# Fitting a minibinder to a viral tail protein

A tryptophan offers a binder both a broad ring to lean on and an NH to hydrogen-bond with. One sits on a strand of this target, a tail protein from a viral metagenome, in a site that also includes greasy side chains and acidic loops.

Target sequence: MRAQITHRMEKVGPETVAILDDVTSGTFTFRKSGWLRAIEWESSNYASAATFTIAIADADGFTLYTSGALAHDSSGYIADVNRIIVDEEHTVTVTTGDPGVGGASINVTLLMER

Starting binder, a helical minibinder of 67 residues: SKEQAENDAHAYKKLMRLIEEEGKDFPEKVEAFREEIAKKSPDDMQEILDIMTNFLEELIELKRKQQ

Predicted complex (target, then binder):
């Protein structure tokens, strides 16, 4: 049984990741400790047919989490992420590949429990 | 899962390193913590990680108050 001593969900974001034409990814950083439980996301309707992914790396460059393929022109909620986040800088990377003319805009919110 | 286990092992190693670094000035607290963790079953890894995270934050706060 997990220790369930905290009952508060807190949000990191929403952070908007803008990915320009001819660029394949964008990032933001955060520093907040606790359990990452879920990720909310929303994607603009970008020109490319490509799906995108959301990945999170720690300060050592270790990838803690990578999503499956996510559809553009949509929104979603990824449950049960369940990664412990240590108090240090983390990098969130949104990778679309080249989104095409007009670029892409991806909103990401991290739901953390402390 | 296999991915979860790999992430948990990485987190454990990182937390132990950081606790040793941040706890250099608090050897009695770190030793008491090691004894507490030694009583836990390795099957309770997520509980262990939660406890380690809380302890690391305590050490950081104590070090800040020392300033």
């Amino acid at each position: 049984m997990r220790a369930q001593i905290t009952h508060r969900m807190e949000k990191v974001g929403p952070e908007t990741v803008a990915i320009l034409d001819d660029v394949t990814s964008g990032t933001f950083t955060f520093r907040k400790s606790g359990w990452l439980r879920a990720i909310e996301w929303e994607s603009s309707n970008y020109a490319s047919a490509a799906t995108f992914t959301i990945a999170i790396a720690d300060a050592d460059g270790f990838t803690l989490y990578t999503s499956g393929a996510l559809a553009h022109d949509s929104s979603g909620y990824i449950a049960d992420v369940n990664r412990i986040i240590v108090d240090e800088e983390h990098t969130v990377t949104v990778t679309t590949g080249d989104p095409g003319v007009g670029g892409a805009s991806i909103n990401v919110t991290l739901l953390m429990e402390r | 899962s296999k991915e979860q286990a790999e992430n948990d092992a990485h987190a454990y190693k990182k937390l132990m390193r950081l606790i040793e670094e941040e706890g250099k000035d608090f050897p009695e607290k770190v030793e008491a913590f090691r004894e507490e963790i030694a009583k836990k079953s390795p099957d309770d890894m997520q509980e262990i990680l939660d406890i380690m995270t809380n302890f690391l934050e305590e050490l950081i706060e104590l070090k800040r108050k020392q300033q």

The structures and changes in binding described here were all computed, not measured.

At the start, the binder's helix 3 lay against that tryptophan, Trp35, while helix 1 reached from the target's Arg83 to its acidic Asp58, Asp60 and Glu88. A script chose the mutations, making each variant from the best design so far, called the reference.

## 1. E6K and A11M

In the prediction, E6K with A11M seemed to help. On helix 1, Ala11 had only grazed the target's Ile84, whereas Met11 packed against it. Position 6 brushed the target's Phe62 as either Glu or Lys. Methionine's longer hydrophobic side chain plausibly filled a gap, though the mutations were not separated. This variant became the reference.

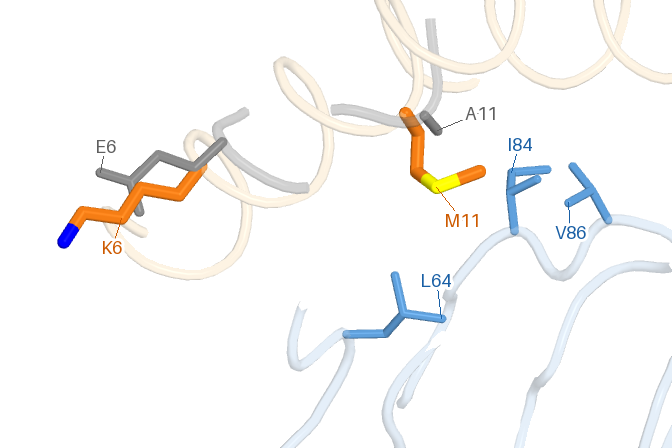
A11M and E6K near the target's Leu64, Ile84 and Val86, with old side chains gray, new ones orange and target residues blue. The close-ups each come from a single predicted structure, whose polar contacts are dashed; only those that persist from model to model count as bonds in the text.

## 2. K65Q

Model output for K65Q showed essentially unaltered binding. Neither Lys nor Gln at this late position in helix 3 held a steady contact with the target, so the charge probably mattered little. The reference stayed.

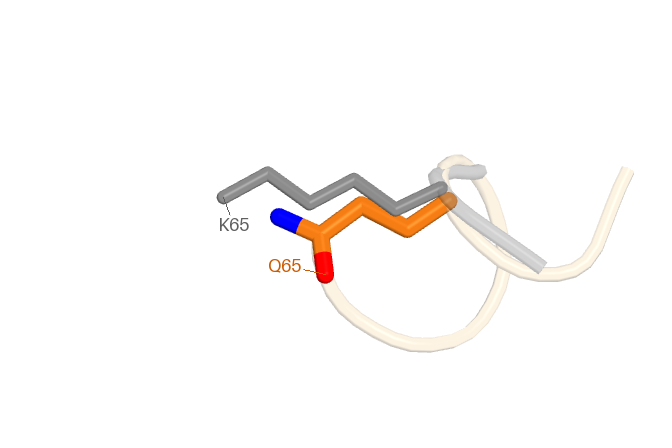
K65Q, with no target residue close enough to draw.

## 3. H10M and K40W

Think of H10M with K40W as a predicted downgrade. The binder's His10 had hydrogen-bonded to the target's Asp58 and packed on its Phe62; Met10 kept neither contact. In a binder loop, Trp40 gained a backbone hydrogen bond to the target's Trp35, which Lys40 had lacked. The whole binder also sat differently, making blame hard to assign. Both mutations were dropped.

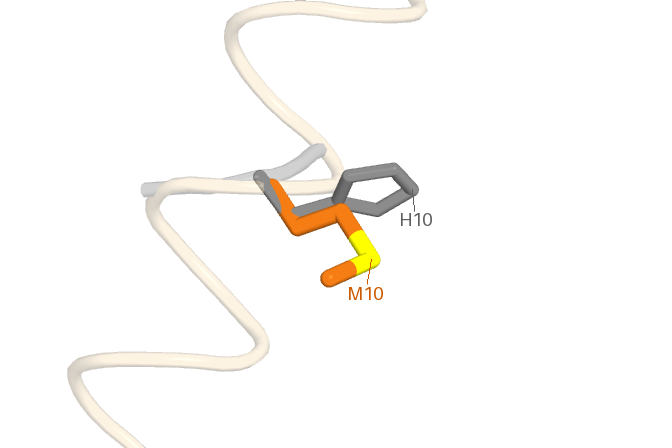
H10M, with the old binder laid onto the new pose and no target residue close enough to draw.

## 4. H10E and E57F

The modeling suggested that H10E with E57F greatly loosened binding. No reliable placement emerged, and the variant was discarded. Glu10 would put a negative charge beside the target's Asp58, His10's former partner, so repulsion is plausible. Glu57 on helix 3 had only skimmed the target's Ser33, but its replacement may also have contributed.

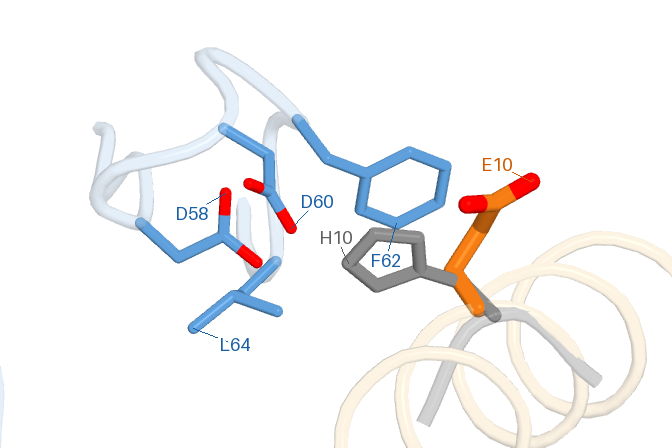
H10E laid onto the earlier design's pose, near the target's Asp58, Asp60, Phe62 and Leu64.

## 5. E3L

E3L presumably made the binder inferior to the reference, going by the prediction. Near the start of helix 1, Glu3 had formed a salt bridge with the target's Arg83, while uncharged Leu3 found no steady partner. That pairing likely helped hold the helix end down. Glu3 stayed.

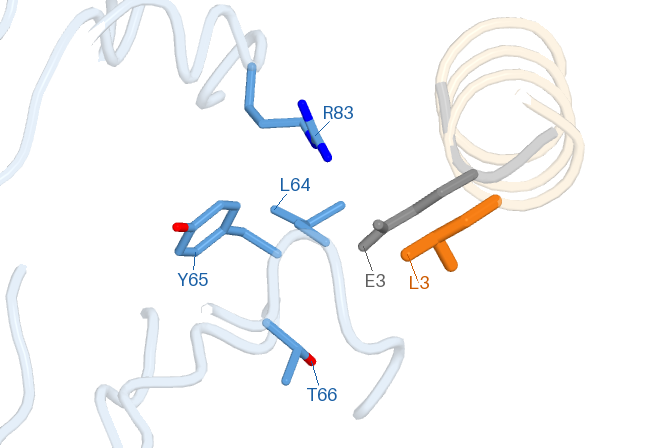
E3L near the target's Leu64, Tyr65, Thr66 and Arg83.

## 6. H10R and L49S

With H10R and L49S in place, the modeled target was engaged less well. Arg10 turned histidine's hydrogen bond to the target's Asp58 into a salt bridge and still packed on Phe62. On helix 3, Ser49 touched the target's Ile84, as Leu49 had, and added a hydrogen bond to Trp35.

Those gains came with losses at binder positions 3, 7 and 50, including Glu3's salt bridge. Serine also offers less hydrophobic surface than leucine. Either cost may have outweighed the new bonds, and neither mutation was kept.

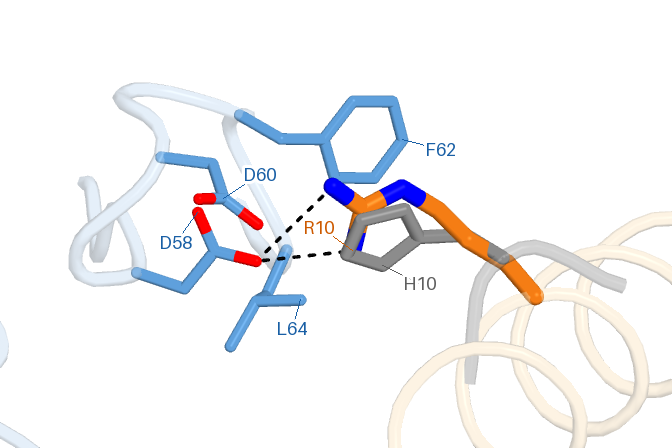
H10R near the target's Asp58, Asp60, Phe62 and Leu64.

## 7. K14N, K40W and E57Q

K14N, K40W and E57Q together seemed to hurt predicted binding badly, leaving no trustworthy complex. Lys14 on helix 1 had formed salt bridges with the target's Asp58, Asp60 and Glu88, which short, neutral asparagine cannot do. Binder positions 40 and 57 had made little or no contact, so K14N was the leading suspect, though unproven. The reference stood.

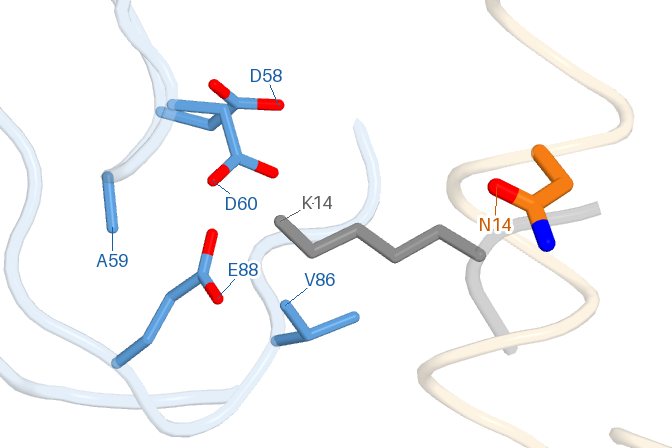
K14N near the target's Asp58, Asp60, Val86 and Glu88.

## 8. R17G, D50H and E58D

Model output for R17G, D50H and E58D showed severely impaired binding, with no dependable pose. The binder's Arg17 had paired with the target's Asp60, and its Asp50 had both hydrogen-bonded to and packed on Trp35. Its Glu58 had no steady partner. Glycine removes the charge and tends to weaken helices, while histidine may fit poorly against the tryptophan. None was retained.

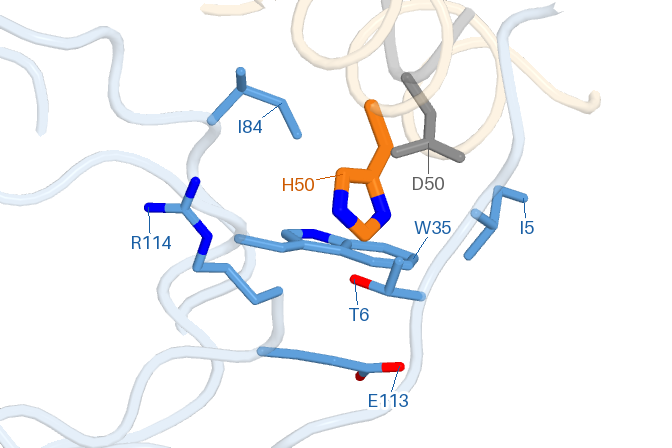
D50H near the target's Trp35, Ile84, Glu113 and Arg114.

## 9. N7S, K14N and E47I

Think of N7S, K14N and E47I as a major predicted downgrade. The binder could not be placed convincingly, and the set was dropped. Its Asn7 had hydrogen-bonded to the target's Leu64 backbone and packed on Arg83, while its Glu47 had no lasting contact. Both variants carrying K14N had now collapsed, consistent with the acidic patch needing a positive partner.

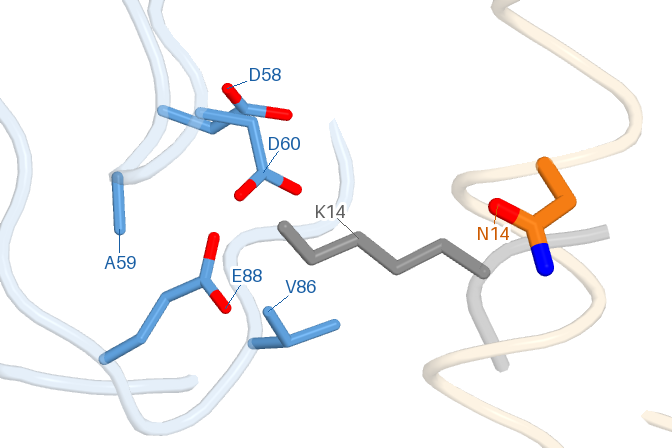
K14N near the target's Asp58, Ala59, Asp60 and Glu88.

## 10. M11A and Q46F

The modeled complex suggested that M11A with Q46F loosened binding. Ala11 fell back to grazing the target's Ile84, while Phe46 on helix 3 packed on Trp35 as Gln46 already had. The aromatic ring apparently did not make up for the missing methionine. The reference was unchanged.

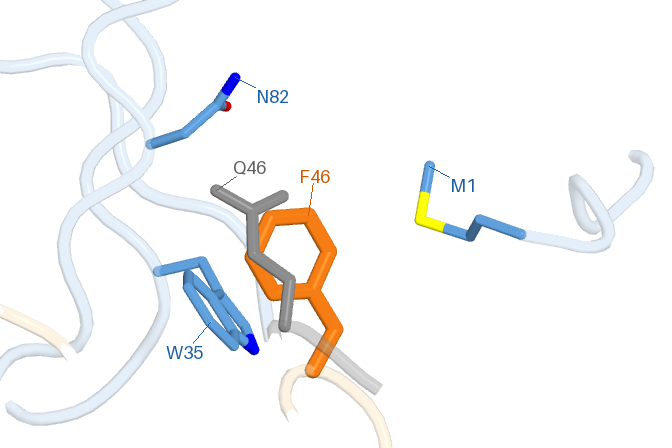
Q46F near the target's Met1, Trp35 and Asn82.

## 11. N7S

N7S alone made the binder far superior in predicted binding. Ser7 kept asparagine's hydrogen bond to the target's Leu64 backbone and now packed against Leu64 too. A turn away, the binder's Glu3 gained contacts with the target's Tyr65 and Thr66. The smaller side chain probably let helix 1 settle closer, a benefit hidden by its companions in variant 9. This became the reference.

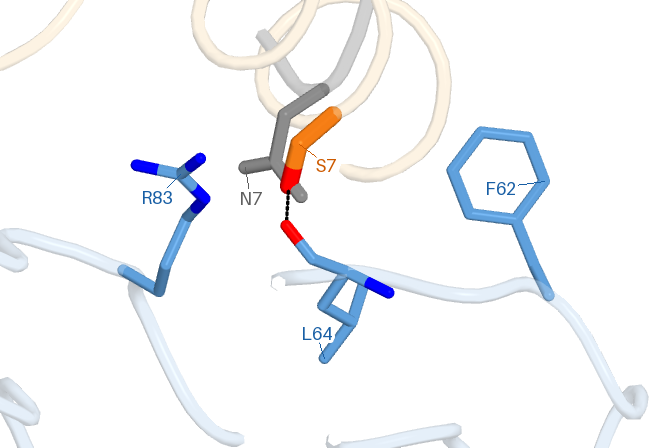
N7S near the target's Phe62, Leu64 and Arg83.

## 12. T53F, F55V and Q66A

With T53F, F55V and Q66A in place, the modeled target was engaged better. On helix 3, Thr53 had scarcely reached the target's Ile84, but Phe53 covered Ser33, Gly34 and Ile84. Glycine has no side chain, which leaves room for a ring. Binder positions 55 and 66 had no steady contact before or after, making Phe53 the likeliest contributor. All were carried forward.

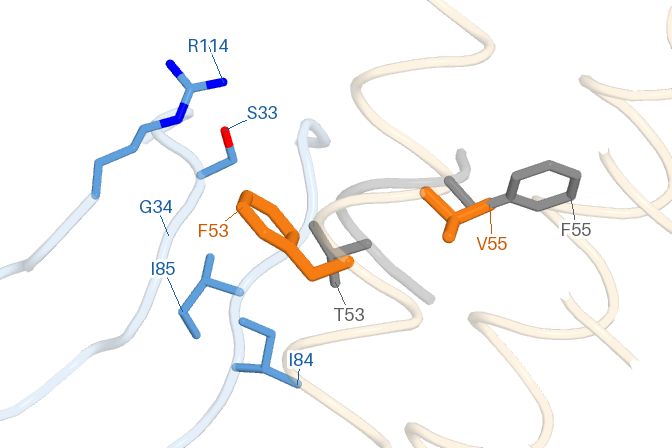
T53F and F55V, with the target's Ser33, Gly34, Ile84 and Arg114.

## 13. L56F

L56F seemed to do next to nothing to predicted binding. Neither side chain at this helix 3 position steadily touched the target, so the extra bulk apparently had nothing to cover. Leu56 stayed.

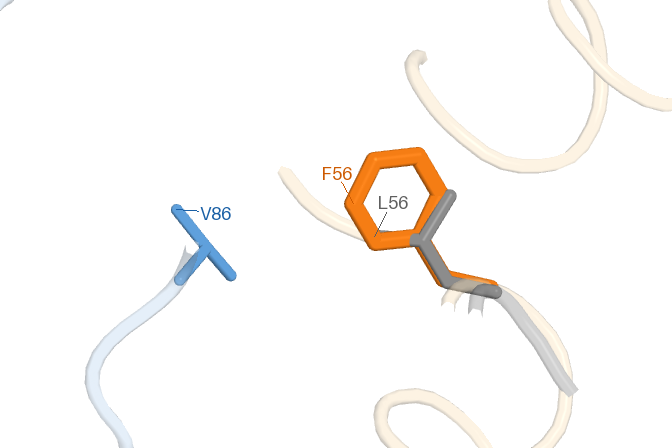
L56F near the target's Val86.

## 14. K6A, S7N and E36A

Model output for K6A, S7N and E36A showed impaired binding. Asn7 kept the hydrogen bond to the target's Leu64 backbone but lost serine's packing on Leu64 and Arg83. The binder's Gln4 also lost contacts with the target's Asn82 and Arg83. Position 6 still only brushed the target's Phe62, and position 36 on helix 2 remained uninvolved. Undoing N7S was the probable cause, and the variant was dropped.

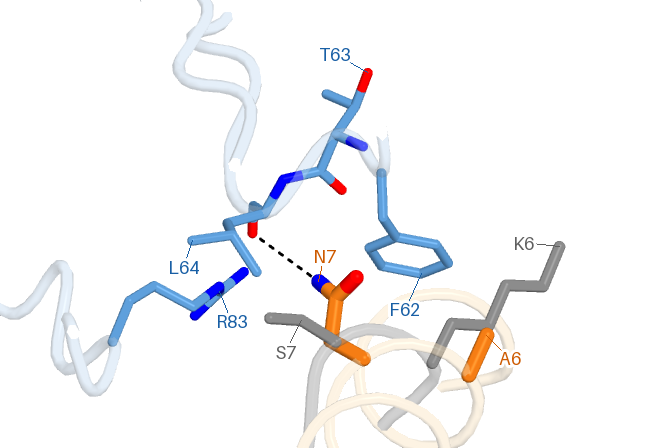
S7N and K6A near the target's Phe62, Leu64 and Arg83.

## 15. S7N, M11A and I60K

Think of S7N, M11A and I60K as a predicted downgrade. This time Asn7 retained serine's contacts, but Ala11 gave up methionine's packing across the target's Leu64, Ile84 and Val86. On helix 3, Lys60 made a salt bridge to the target's Asp87 where Ile60 had no steady contact. That evidently did not offset the reversions in helix 1, so the reference held.

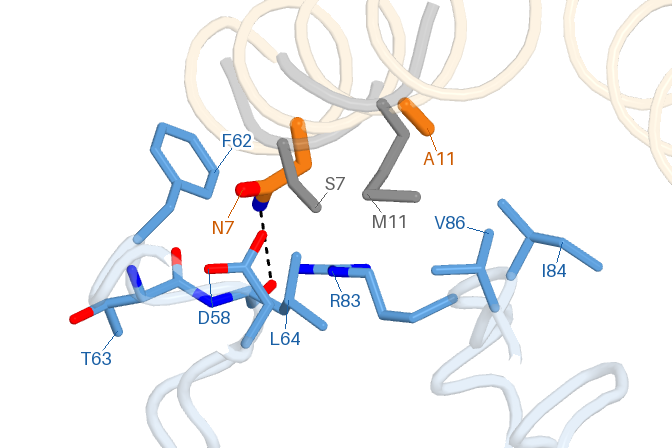
S7N and M11A near the target's Leu64, Arg83, Ile84 and Val86.

## 16. D50E and E57L

The modeled complex suggested that D50E with E57L loosened binding. The longer Glu50 lost aspartate's hydrogen bond to the target's Trp35 and only skimmed that residue and Ile84. Leu57 packed on Trp35 but gave up the salt bridge Glu57 made to the target's Arg114 in this reference. Glu3's salt bridge vanished too. These polar losses may explain the decline, and both mutations were rejected.

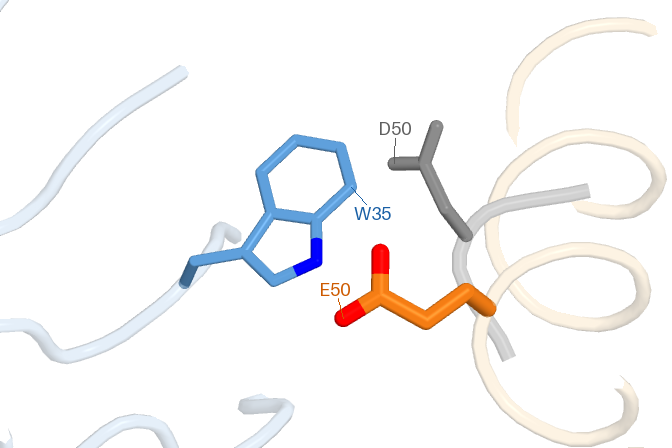
D50E beside the target's Trp35.

## 17. L18A

L18A left the binder roughly on par with the reference in predicted binding. Leu18 on helix 1 had packed on the target's Val86, and Ala18 no longer did. The contact may have been dispensable because the binder's Met11 and Leu15 also covered that valine. Leu18 was retained.

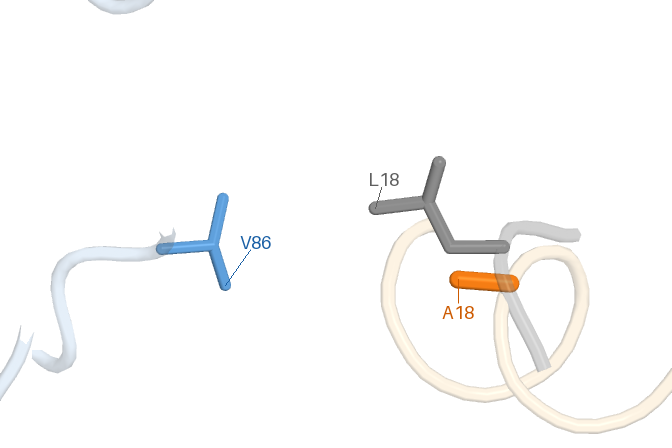
L18A near the target's Val86.

## 18. F53P

With F53P in place, the modeled target was engaged less well. Pro53 still touched the target's Ile84 but lost Ser33 and Gly34. Proline also lacks the backbone NH that a helix relies on, so distortion may have added to the lost coverage. Phe53 stayed.

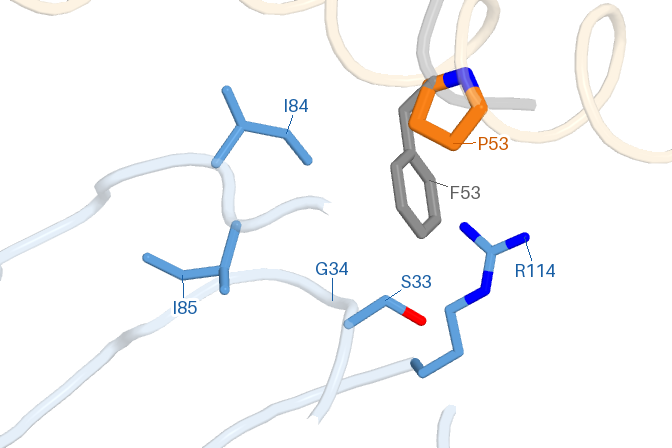
F53P near the target's Ser33, Gly34 and Ile84.

## 19. F53L

F53L seemed to make little difference to predicted binding. Leu53 lost the target's Ser33, kept Gly34 and Ile84, and reached Val86 and Arg114. A sizable hydrophobic side chain therefore appeared sufficient, aromatic or not. The reference was kept.

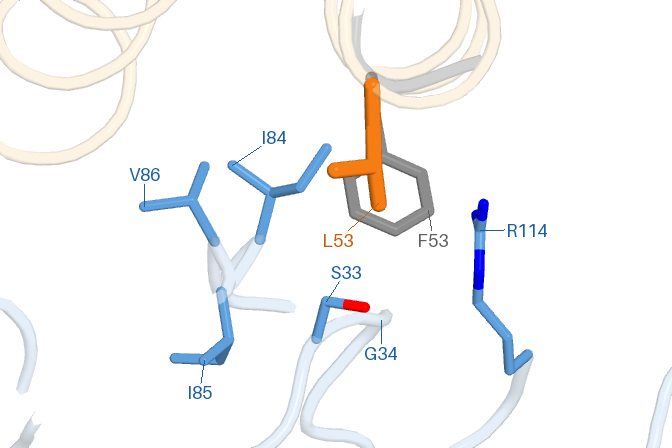
F53L near the target's Gly34, Ile84, Val86 and Arg114.

## What this target wants

The best design was variant 12, carrying E6K, N7S, A11M, T53F, F55V and Q66A. Its predicted binding was far better than the starting binder's, and its interface was modeled with confidence.

Final sequence: SKEQAKSDAHMYKKLMRLIEEEGKDFPEKVEAFREEIAKKSPDDMQEILDIMFNVLEELIELKRKAQ

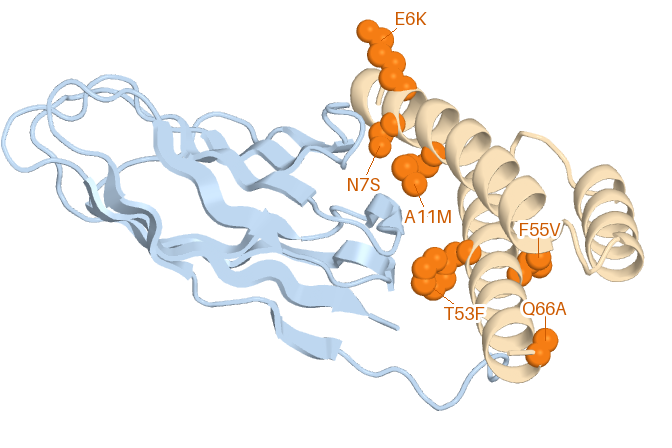
The final complex, with the target pale blue, the binder pale orange and side chains that differ from the start as orange spheres.

On helix 1, the predictions favored Glu3 against the target's Arg83 and a small Ser7 against its Leu64 backbone. These had the clearest support, each having been tested singly. They also favored Met11 across the target's Leu64, Ile84 and Val86, with His10, Lys14 and Arg17 facing the acidic loops, although that evidence came from combined mutations.

On helix 3, they favored Phe or Leu at position 53, over the target's Gly34 and Ile84. More tentatively, they supported Leu49 and Asp50 beside the target's Trp35, and Glu57 opposite its Arg114. Binder positions 18, 56 and 65 tolerated the changes tried.

The predictions argued against proline in helix 3, shrinking Met11, restoring Asn7, stripping charge from positions 3 or 14, and putting an acid at position 10. New contacts did not guarantee a better design, since several variants gained one while losing others that appeared to matter more.